Antibody substitutions against a bacterial PaaI family thioesterase

Target thioesterase: MKKYPFLEELGIEVLYAKDGESELAIDLTKKHTTSWGSMHGGVTMTLLDVCMSRAARSADPEESGAATIEMKVSFFQPGGQIGQRVTAKGRLLHNSGRMFFCEGEIWNGEKLVAKALGTFKLFHSATLSKS

Starting antibody Fv: VH: QVQLVQSGAEVKKPGASVKVSCKASGYFFEIYYINWMRQAPGQGLEWMGWIVAITGLTKYADKFQGRVTFTLDTSISTAYMELSRLRSDDTAVYYCARSRFSRGPFDYWGQGTLVTVSS VL: DVVMTQSPLSLPVTLGQPASISCRSSQSLLEGRGDTYLHWYLQKPGQSPQLLIYKASPRFSGVPDRFSGSGSGTDFTLKISRVEAEDVGVYYCMQTLHSPHTFGQGTKLEIK

Here is the predicted structure of the unmutated complex.
């Protein structure tokens, strides 16, 4: 719980991250919402970034971290109200060796809230060593 | 209204290539997948692969790897499928269809393009 | 490749009666926490396929509630509670969990 302060502060749960796939969840509270009570778009983008990066990282047991290169997000519907649970799914589409291409989905029950396509770079301890 | 409109029927000789177009309208083309399928006369459906509009990333079914190429022109919201070194058993109706995700259902389909390969 | 096997391949049905189509996958179509990547299409005569059911059971927008899907893992069923003339065509199941995506051979539904 103390390993990732930003995720802990938002209450983001990592439910599953294995073999290029991930699933996250969040229970919406007042801090996640705009002044009119709907989930903030920034929280949606955070969930997408994390689920895609976790999917990419889960495909490489020797990784030591990931950097987001770019992410394109489409918002379809409001994310939900306080007390509702929102889920995120991440999926590695392609690994070119240097770049990892992922897709992400945000759901509130059966309602599709948002989707993303993103590109990530993974790091390894040997990669971070000075040569 | 989501709509996929394909190019017209084609007649080709063995060894030639064919390029089928699929023009999309009524949605944001960039972040969706275009899937390509074919259906030989009186037969079932066969998935050929997909292309993701915004990145140009492709996935080809192994059977077609090396003979098929998917491309895009995002300025006119159009996807293309080119199949080379045509054989008589490539005679089929070719379909494009949209999906929101790599594992998603194909929610909207083009009308189909008959490609006939005969000597 | 994942093999999708439909039964029956030909289905003559009396108008107004129920119909049932089976689809079996050679591998499980269940992912993670319960998502199932099995979809059903209807191809009416002279038309392109149209989506009926996705992820085993939810109906696509505009699909009548006489259509229902069920099943999980490897065994799936499409049911029509009361067949109408407009339901004539070939029904396909499709899986999208495994690459390549694969279709069943089709079930031709006809009014007898």
């Amino acid at each position: 719980m103390k390993k990732y302060p930003f995720l802990e502060e938002l209450g983001i749960e990592v439910l599953y991250a294995k073999d290029g796939e991930s699933e996250l969840a969040i229970d919406l509270t007042k801090k996640h919402t705009t002044s009119w009570g709907s989930m903030h778009g920034g929280v949606t983008m955070t969930l997408l970034d994390v689920c895609m990066s976790r999917a990419a990282r889960s495909a490489d047991p020797e990784e030591s971290g990931a950097a987001t290169i770019e992410m394109k997000v489409s918002f379809f519907q409001p994310g939900g109200q306080i007390g509702q649970r929102v889920t995120a799914k991440g999926r590695l589409l392609h690994n070119s060796g240097r770049m990892f291409f992922c897709e992400g989905e945000i759901w509130n029950g059966e309602k599709l809230v948002a989707k993303a396509l993103g590109t990530f770079k993974l790091f390894h301890s040997a990669t971070l060593s000075k040569s | 209204q989501v709509q996929l409109v394909q190019s017209g029927a084609e007649v080709k000789k063995p060894g030639a290539s064919v390029k089928v177009s699929c023009k999309a309208s009524g949605y944001f083309f960039e972040i969706y997948y275009i899937n390509w399928m074919r259906q030989a006369p009186g037969q079932g459906l066969e998935w050929m692969g997909w292309i993701v509009a915004i990145t140009g990333l492709t996935k080809y079914a192994d059977k077609f790897q090396g003979r098929v190429t998917f491309t895009l022109d995002t300025s006119i919201s159009t996807a293309y499928m080119e199949l080379s070194r045509l054989r008589s058993d490539d005679t089929a109706v070719y379909y494009c269809a949209r999906s929101r995700f790599s594992r998603g259902p194909f929610d909207y389909w083009g009308q189909g393009t008959l490609v006939t390969v005969s000597s | 490749d994942v093999v999708m096997t439909q039964s029956p391949l030909s289905l003559p049905v009396t108008l107004g009666q129920p119909a049932s189509i089976s689809c079996r996958s050679s591998q499980s179509l269940l992912e993670g926490r319960g998502d199932t990547y099995l979809h059903w299409y209807l191809q009416k005569p002279g038309q392109s396929p149209q989506l009926l059911i996705y992820k085993a059971s939810p109906r696509f927008s505009g699909v009548p509630d006489r259509f229902s899907g069920s099943g999980s893992g490897t065994d799936f069923t499409l049911k029509i509670s009361r067949v109408e003339a407009e339901d004539v065509g070939v029904y396909y199941c499709m899986q999208t969990l495994h690459s390549p995506h694969t279709f069943g051979q089709g079930t031709k539904l006809e009014i007898k």

The site lies mostly on the target's β-strands, where hydrophobic residues such as Leu93 and Leu117 sit among charged ones such as Glu21, Arg91, Glu103 and Lys115. Numbering is sequential along each chain. All structures and outcomes are computed rather than measured, reflecting how a structure prediction model rates each variant's interface. Each trial alters the working design, the best so far, and is compared with it.

What does heavy-chain F101Y do in CDR-H3? It ranks far worse. The phenylalanine rests against target Glu103, Glu105, Leu112 and Lys115. The tyrosine variant cannot be placed reliably, so its contacts are unknown, but the added hydroxyl may be costly to bury.

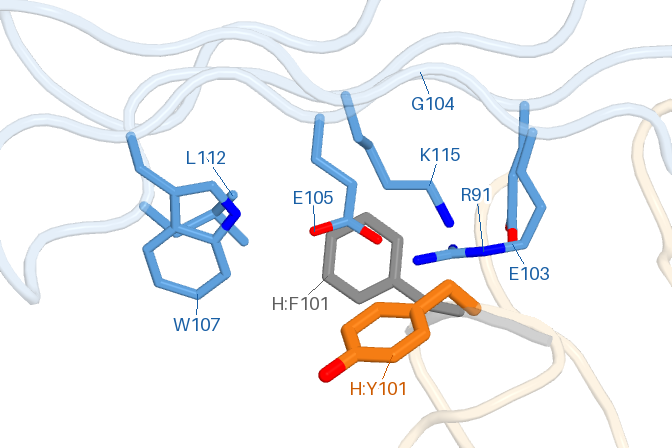
Heavy-chain F101Y is overlaid on the earlier design's pose, with the old side chain gray, the new one orange and target residues including Glu103, Glu105, Leu112 and Lys115 blue. These views use one predicted model apiece and draw its polar contacts as dashes; the text goes by what most predictions agree on, which may be fewer bonds.

How does heavy-chain T55G fare in CDR-H2? Predicted affinity increases, and the substitution is kept. Threonine has no stable target contact, and glycine only grazes target Phe101. Neighbouring heavy-chain Ile54, however, trades target Lys72 for Phe101 and Gly118, suggesting that glycine lets the loop settle onto a more hydrophobic patch.

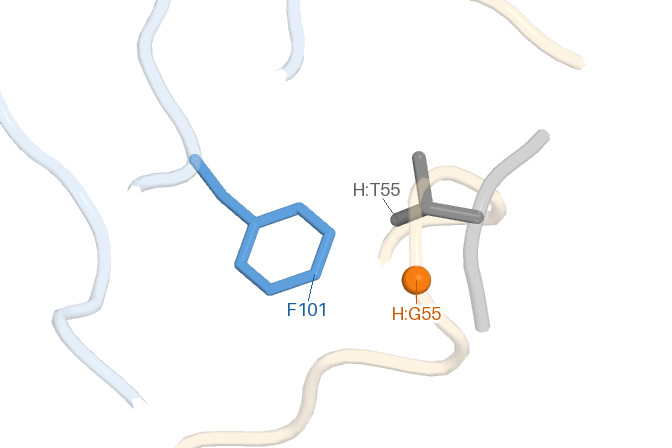
Heavy-chain T55G is shown beside target Phe101.

What follows from heavy-chain R100L in CDR-H3? It ranks better and joins the working design. Arginine packs against target Leu112, whereas leucine meets Phe76 and Lys115, preserving the backbone hydrogen bond to Lys115. Heavy-chain Glu30 also reaches target Lys72. An uncharged, hydrophobic side chain plausibly suits the aromatic ring and the lysine's hydrocarbon stem.

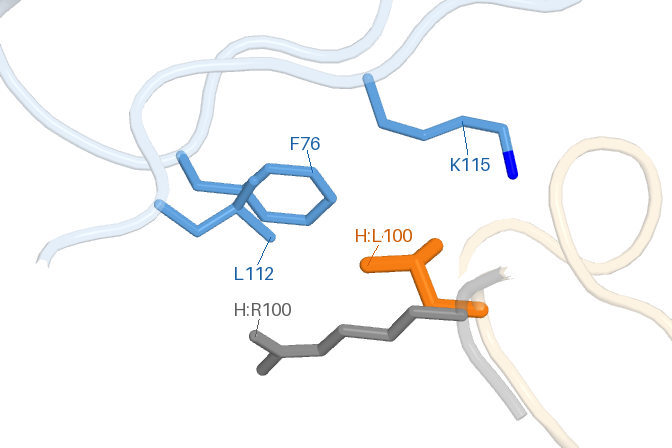
Heavy-chain R100L appears with target Phe76, Leu112 and Lys115.

How does heavy-chain F101V compare? It ranks about the same, so phenylalanine stays. Valine keeps contact with target Glu103, Glu105 and Lys115 but misses Trp107 and Leu112. A smaller nonpolar group apparently suffices here.

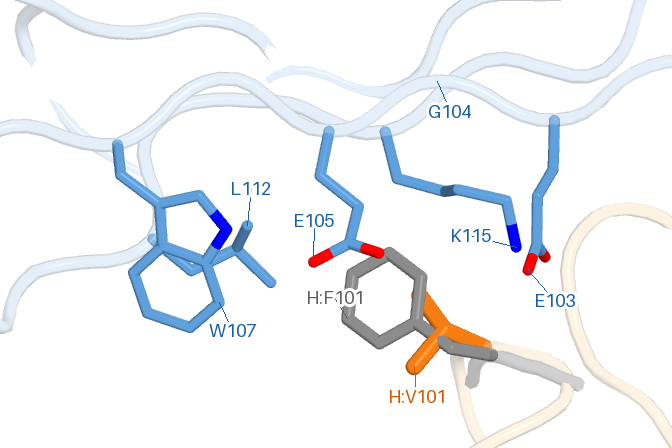
Heavy-chain F101V is shown among target Glu103, Glu105, Trp107, Leu112 and Lys115.

What happens with heavy-chain S102R in CDR-H3? Predicted affinity is essentially unchanged, and serine remains. Arginine retains the backbone hydrogen bond to target Glu103 but gives up serine's side-chain bond, instead bonding to the backbone of target Leu92 and lying against Leu93. Packing is lost between heavy-chain Tyr33 and target Leu93, and between heavy-chain Arg103 and target Arg91, so gains and losses may cancel.

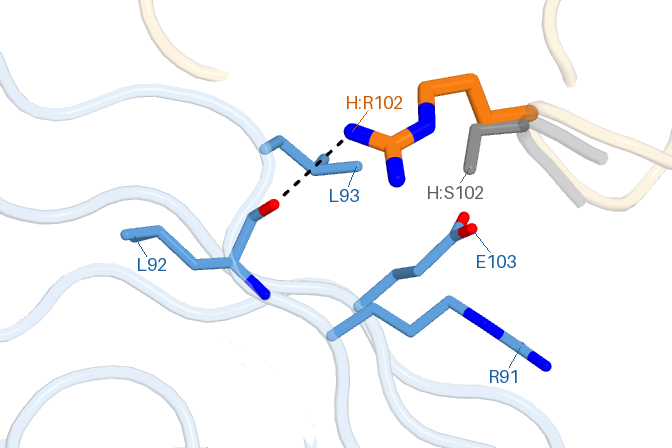
Heavy-chain S102R appears with target Arg91, Leu92, Leu93 and Glu103.

What is the effect of light-chain E31R in CDR-L1? It is predicted to improve binding and is carried forward. Glutamate forms a salt bridge with target Arg91 but sits near the like charge of Glu21. Arginine pairs with Glu21, probably relieving that repulsion. Meanwhile, heavy-chain Ser102 gains a hydrogen bond to target Arg91, and heavy-chain Phe101 loses its packing against target Glu103.

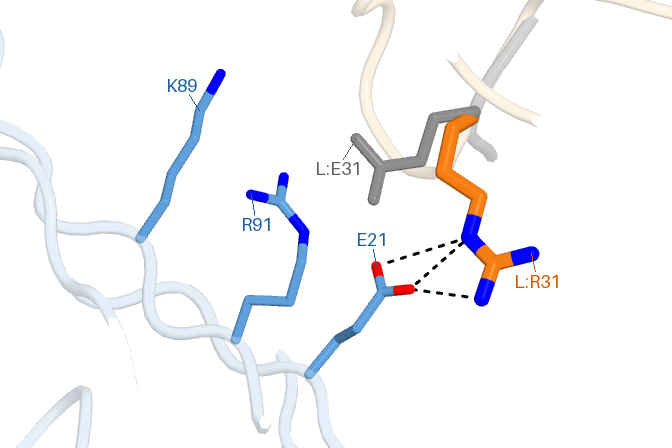
Light-chain E31R is shown with target Glu21, Lys89 and Arg91.

Where does heavy-chain Y32R, in CDR-H1, rank? It ranks lower and is set aside. Tyrosine only brushes target Phe76, while arginine packs against it and hydrogen bonds to Ser74. Yet heavy-chain Ile31 loses its packing against target Lys115, as does heavy-chain Ile54 against target Phe101 and Gly118. Those losses may outweigh the local gains.

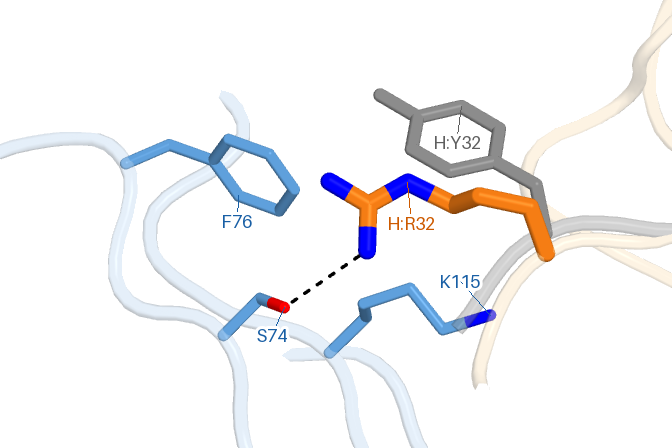
Heavy-chain Y32R appears beside target Ser74, Phe76 and Lys115.

What does light-chain D35E do in CDR-L1? The ranking holds about level, and aspartate stays. Either acid forms a salt bridge with target Lys89, so the extra length seems to add little. The hydrogen bond from heavy-chain Ser102 to target Arg91 disappears without evident cost.

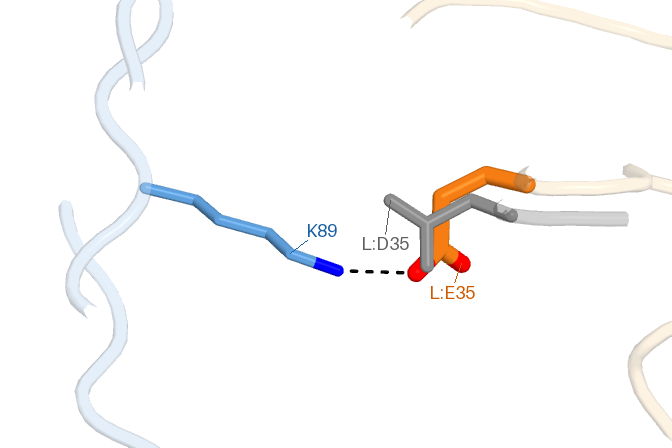
Light-chain D35E is shown with target Lys89.

How does heavy-chain F28D fare in CDR-H1? It brings a predicted gain and enters the working design. Phenylalanine scarcely reaches target Ser74, whereas aspartate hydrogen bonds to it and forms a salt bridge with Lys72. Heavy-chain Glu30 gives up its own bridge to that lysine, and heavy-chain Ser102 its bond to target Arg91. Even so, a small acid appears to match this polar spot better than a ring.

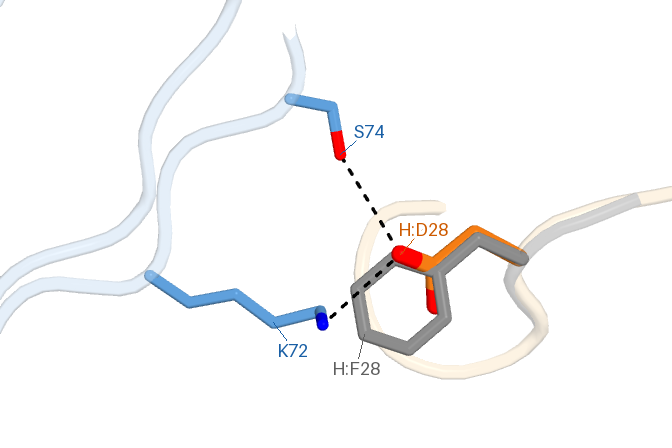
Heavy-chain F28D appears with target Lys72 and Ser74.

What comes of heavy-chain I31Y in CDR-H1? Predicted affinity decreases sharply, so isoleucine is retained. It fits against target Lys72, Lys115, Ala116 and Leu117. Tyrosine keeps the backbone hydrogen bond to Lys115 but packs only against Lys72 and Ser74. Among other shifts, the salt bridge to target Lys72 passes from heavy-chain Asp28 back to Glu30. The ring is probably too bulky for isoleucine's niche.

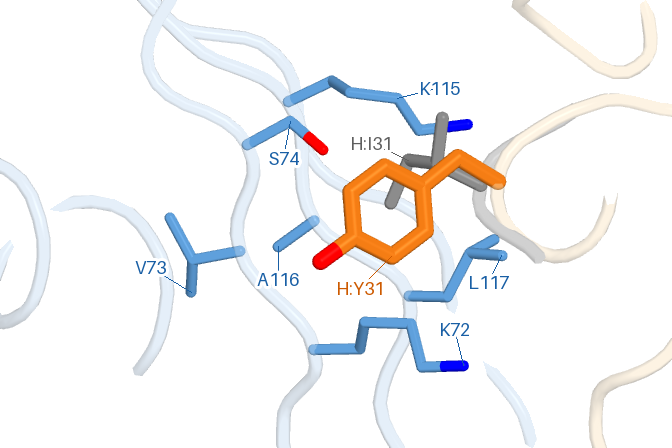
Heavy-chain I31Y is shown among target Lys72, Ser74, Lys115, Ala116 and Leu117.

How does light-chain R31A compare? It ranks about equally, and arginine remains. Alanine loses the salt bridge to target Glu21 and makes no lasting contact, while light-chain Arg33 picks up target Leu15. This suggests that E31R helps more by removing an acid than by adding a bridge.

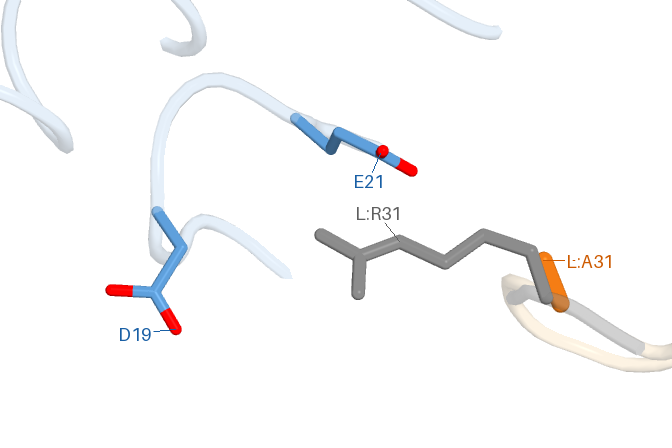
Light-chain R31A appears with target Asp19 and Glu21.

What happens with heavy-chain R103T in CDR-H3? It is predicted to impair binding and is dropped. Both side chains pack against target Arg91, but only arginine forms a salt bridge with Glu21. That pairing seems worth more than the cost of placing a positive charge near Arg91.

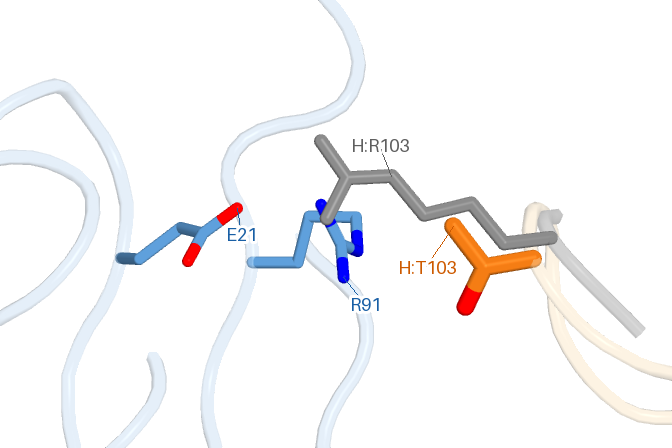
Heavy-chain R103T is shown beside target Glu21 and Arg91.

What is the effect of heavy-chain F101E? The result is a predicted loss, so phenylalanine stays. Glutamate still touches target Glu105, now bringing like charges together, and gives up Trp107, Leu112 and Lys115. Taken with tyrosine and valine, this points to a preference for a nonpolar side chain.

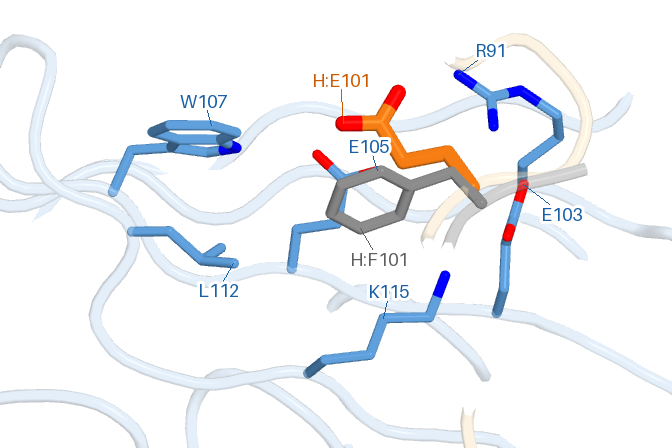
Heavy-chain F101E appears among target Glu103, Glu105, Trp107, Leu112 and Lys115.

What follows from light-chain D35G? Predicted affinity hardly moves, and the working design stands. The salt bridge to target Lys89 vanishes, and heavy-chain Ser102 replaces light-chain Tyr37 in hydrogen bonding to target Arg91. Since aspartate, glutamate and glycine rank alike, the bridge appears dispensable.

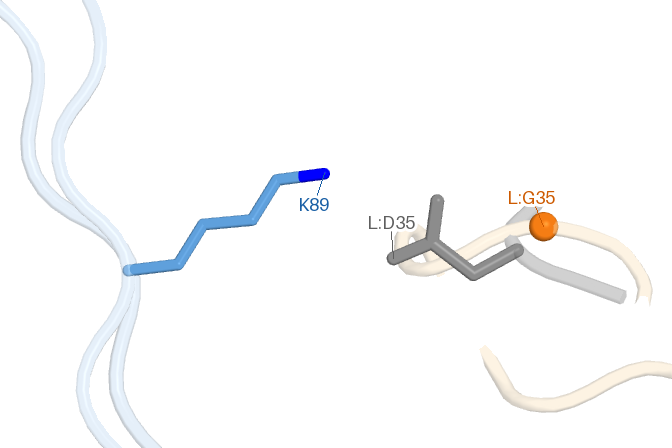
Light-chain D35G is shown beside target Lys89.

Where does heavy-chain I54H, in CDR-H2, rank? It comes out about even and is not adopted. Histidine keeps isoleucine's contacts with target Leu117 and Gly118, swaps Phe101 for Glu70, and hydrogen bonds to Thr119 and the Gly118 backbone. Lost packing elsewhere, including heavy-chain Ile31 against target Leu117, may offset the new bonds.

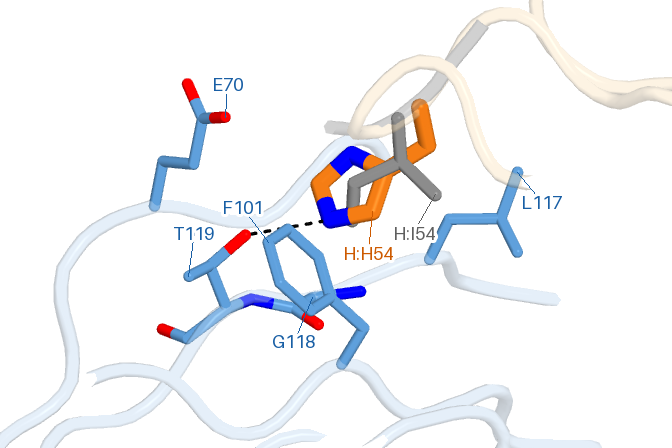
Heavy-chain I54H appears with target Glu70, Phe101, Leu117, Gly118 and Thr119.

How does heavy-chain I54E fare? It brings a large predicted loss, and isoleucine stays. Glutamate keeps target Leu117 but loses Phe101 and Gly118 and lies near the like charge of Glu70. Heavy-chain Ile31 also stops packing against target Lys115 and Leu117, and heavy-chain Tyr33 against target Leu93. Repulsion, without histidine's compensating hydrogen bonds, may unsettle the surrounding interface.

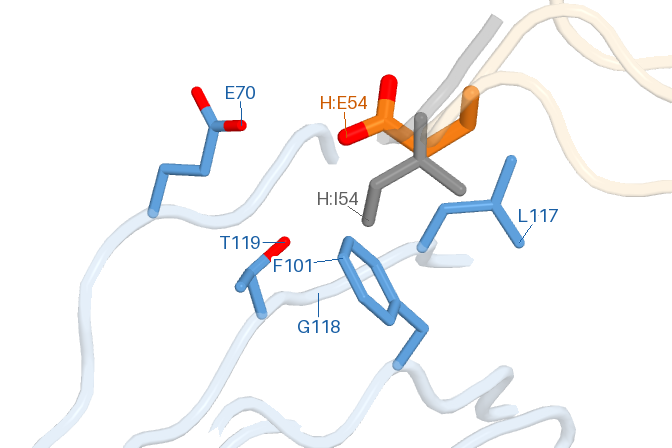
Heavy-chain I54E is shown with target Glu70, Phe101, Leu117, Gly118 and Thr119.

The best design overall combines heavy-chain F28D, T55G and R100L with light-chain E31R. It ranks far better than the start, and its interface is predicted with confidence.

Final design: VH: QVQLVQSGAEVKKPGASVKVSCKASGYDFEIYYINWMRQAPGQGLEWMGWIVAIGGLTKYADKFQGRVTFTLDTSISTAYMELSRLRSDDTAVYYCARSLFSRGPFDYWGQGTLVTVSS VL: DVVMTQSPLSLPVTLGQPASISCRSSQSLLRGRGDTYLHWYLQKPGQSPQLLIYKASPRFSGVPDRFSGSGSGTDFTLKISRVEAEDVGVYYCMQTLHSPHTFGQGTKLEIK

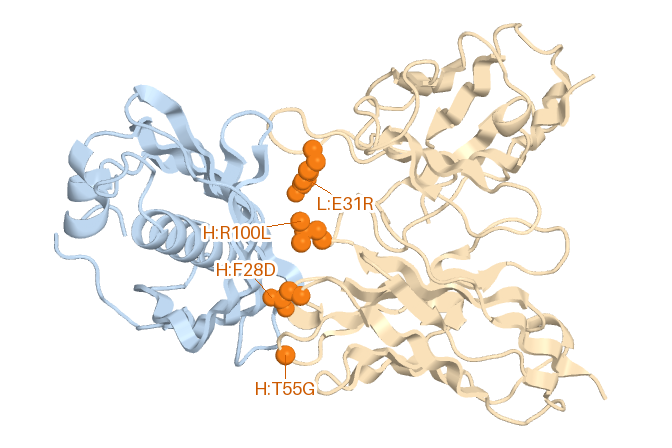
The whole final complex shows the target in pale blue and the binder in pale orange, with side chains that differ from the start as orange spheres.

Against this target, the predictions favor a heavy-chain core of well-fitted nonpolar side chains: Ile31 against target Lys115 through Leu117, leucine at 100 against target Phe76, and phenylalanine or valine at 101. Heavy-chain position 54 accepts isoleucine or histidine, with glycine favored beside it. In the model, the backbones of heavy-chain residues 31 and 100 hydrogen bond to target Lys115, and heavy-chain Tyr33 and Ser102 bond to target Glu103.

Around that core, the predictions favor matched charges: heavy-chain Asp28 by target Lys72, heavy-chain Arg103 by target Glu21, and arginine or alanine at light-chain 31. Light-chain 35 is tolerant. They disfavor glutamate near target acids, at heavy-chain 54 and 101 or light-chain 31, along with tyrosine at heavy-chain 31 or 101 and new contacts that come at the expense of core packing, as with arginine at heavy-chain 32.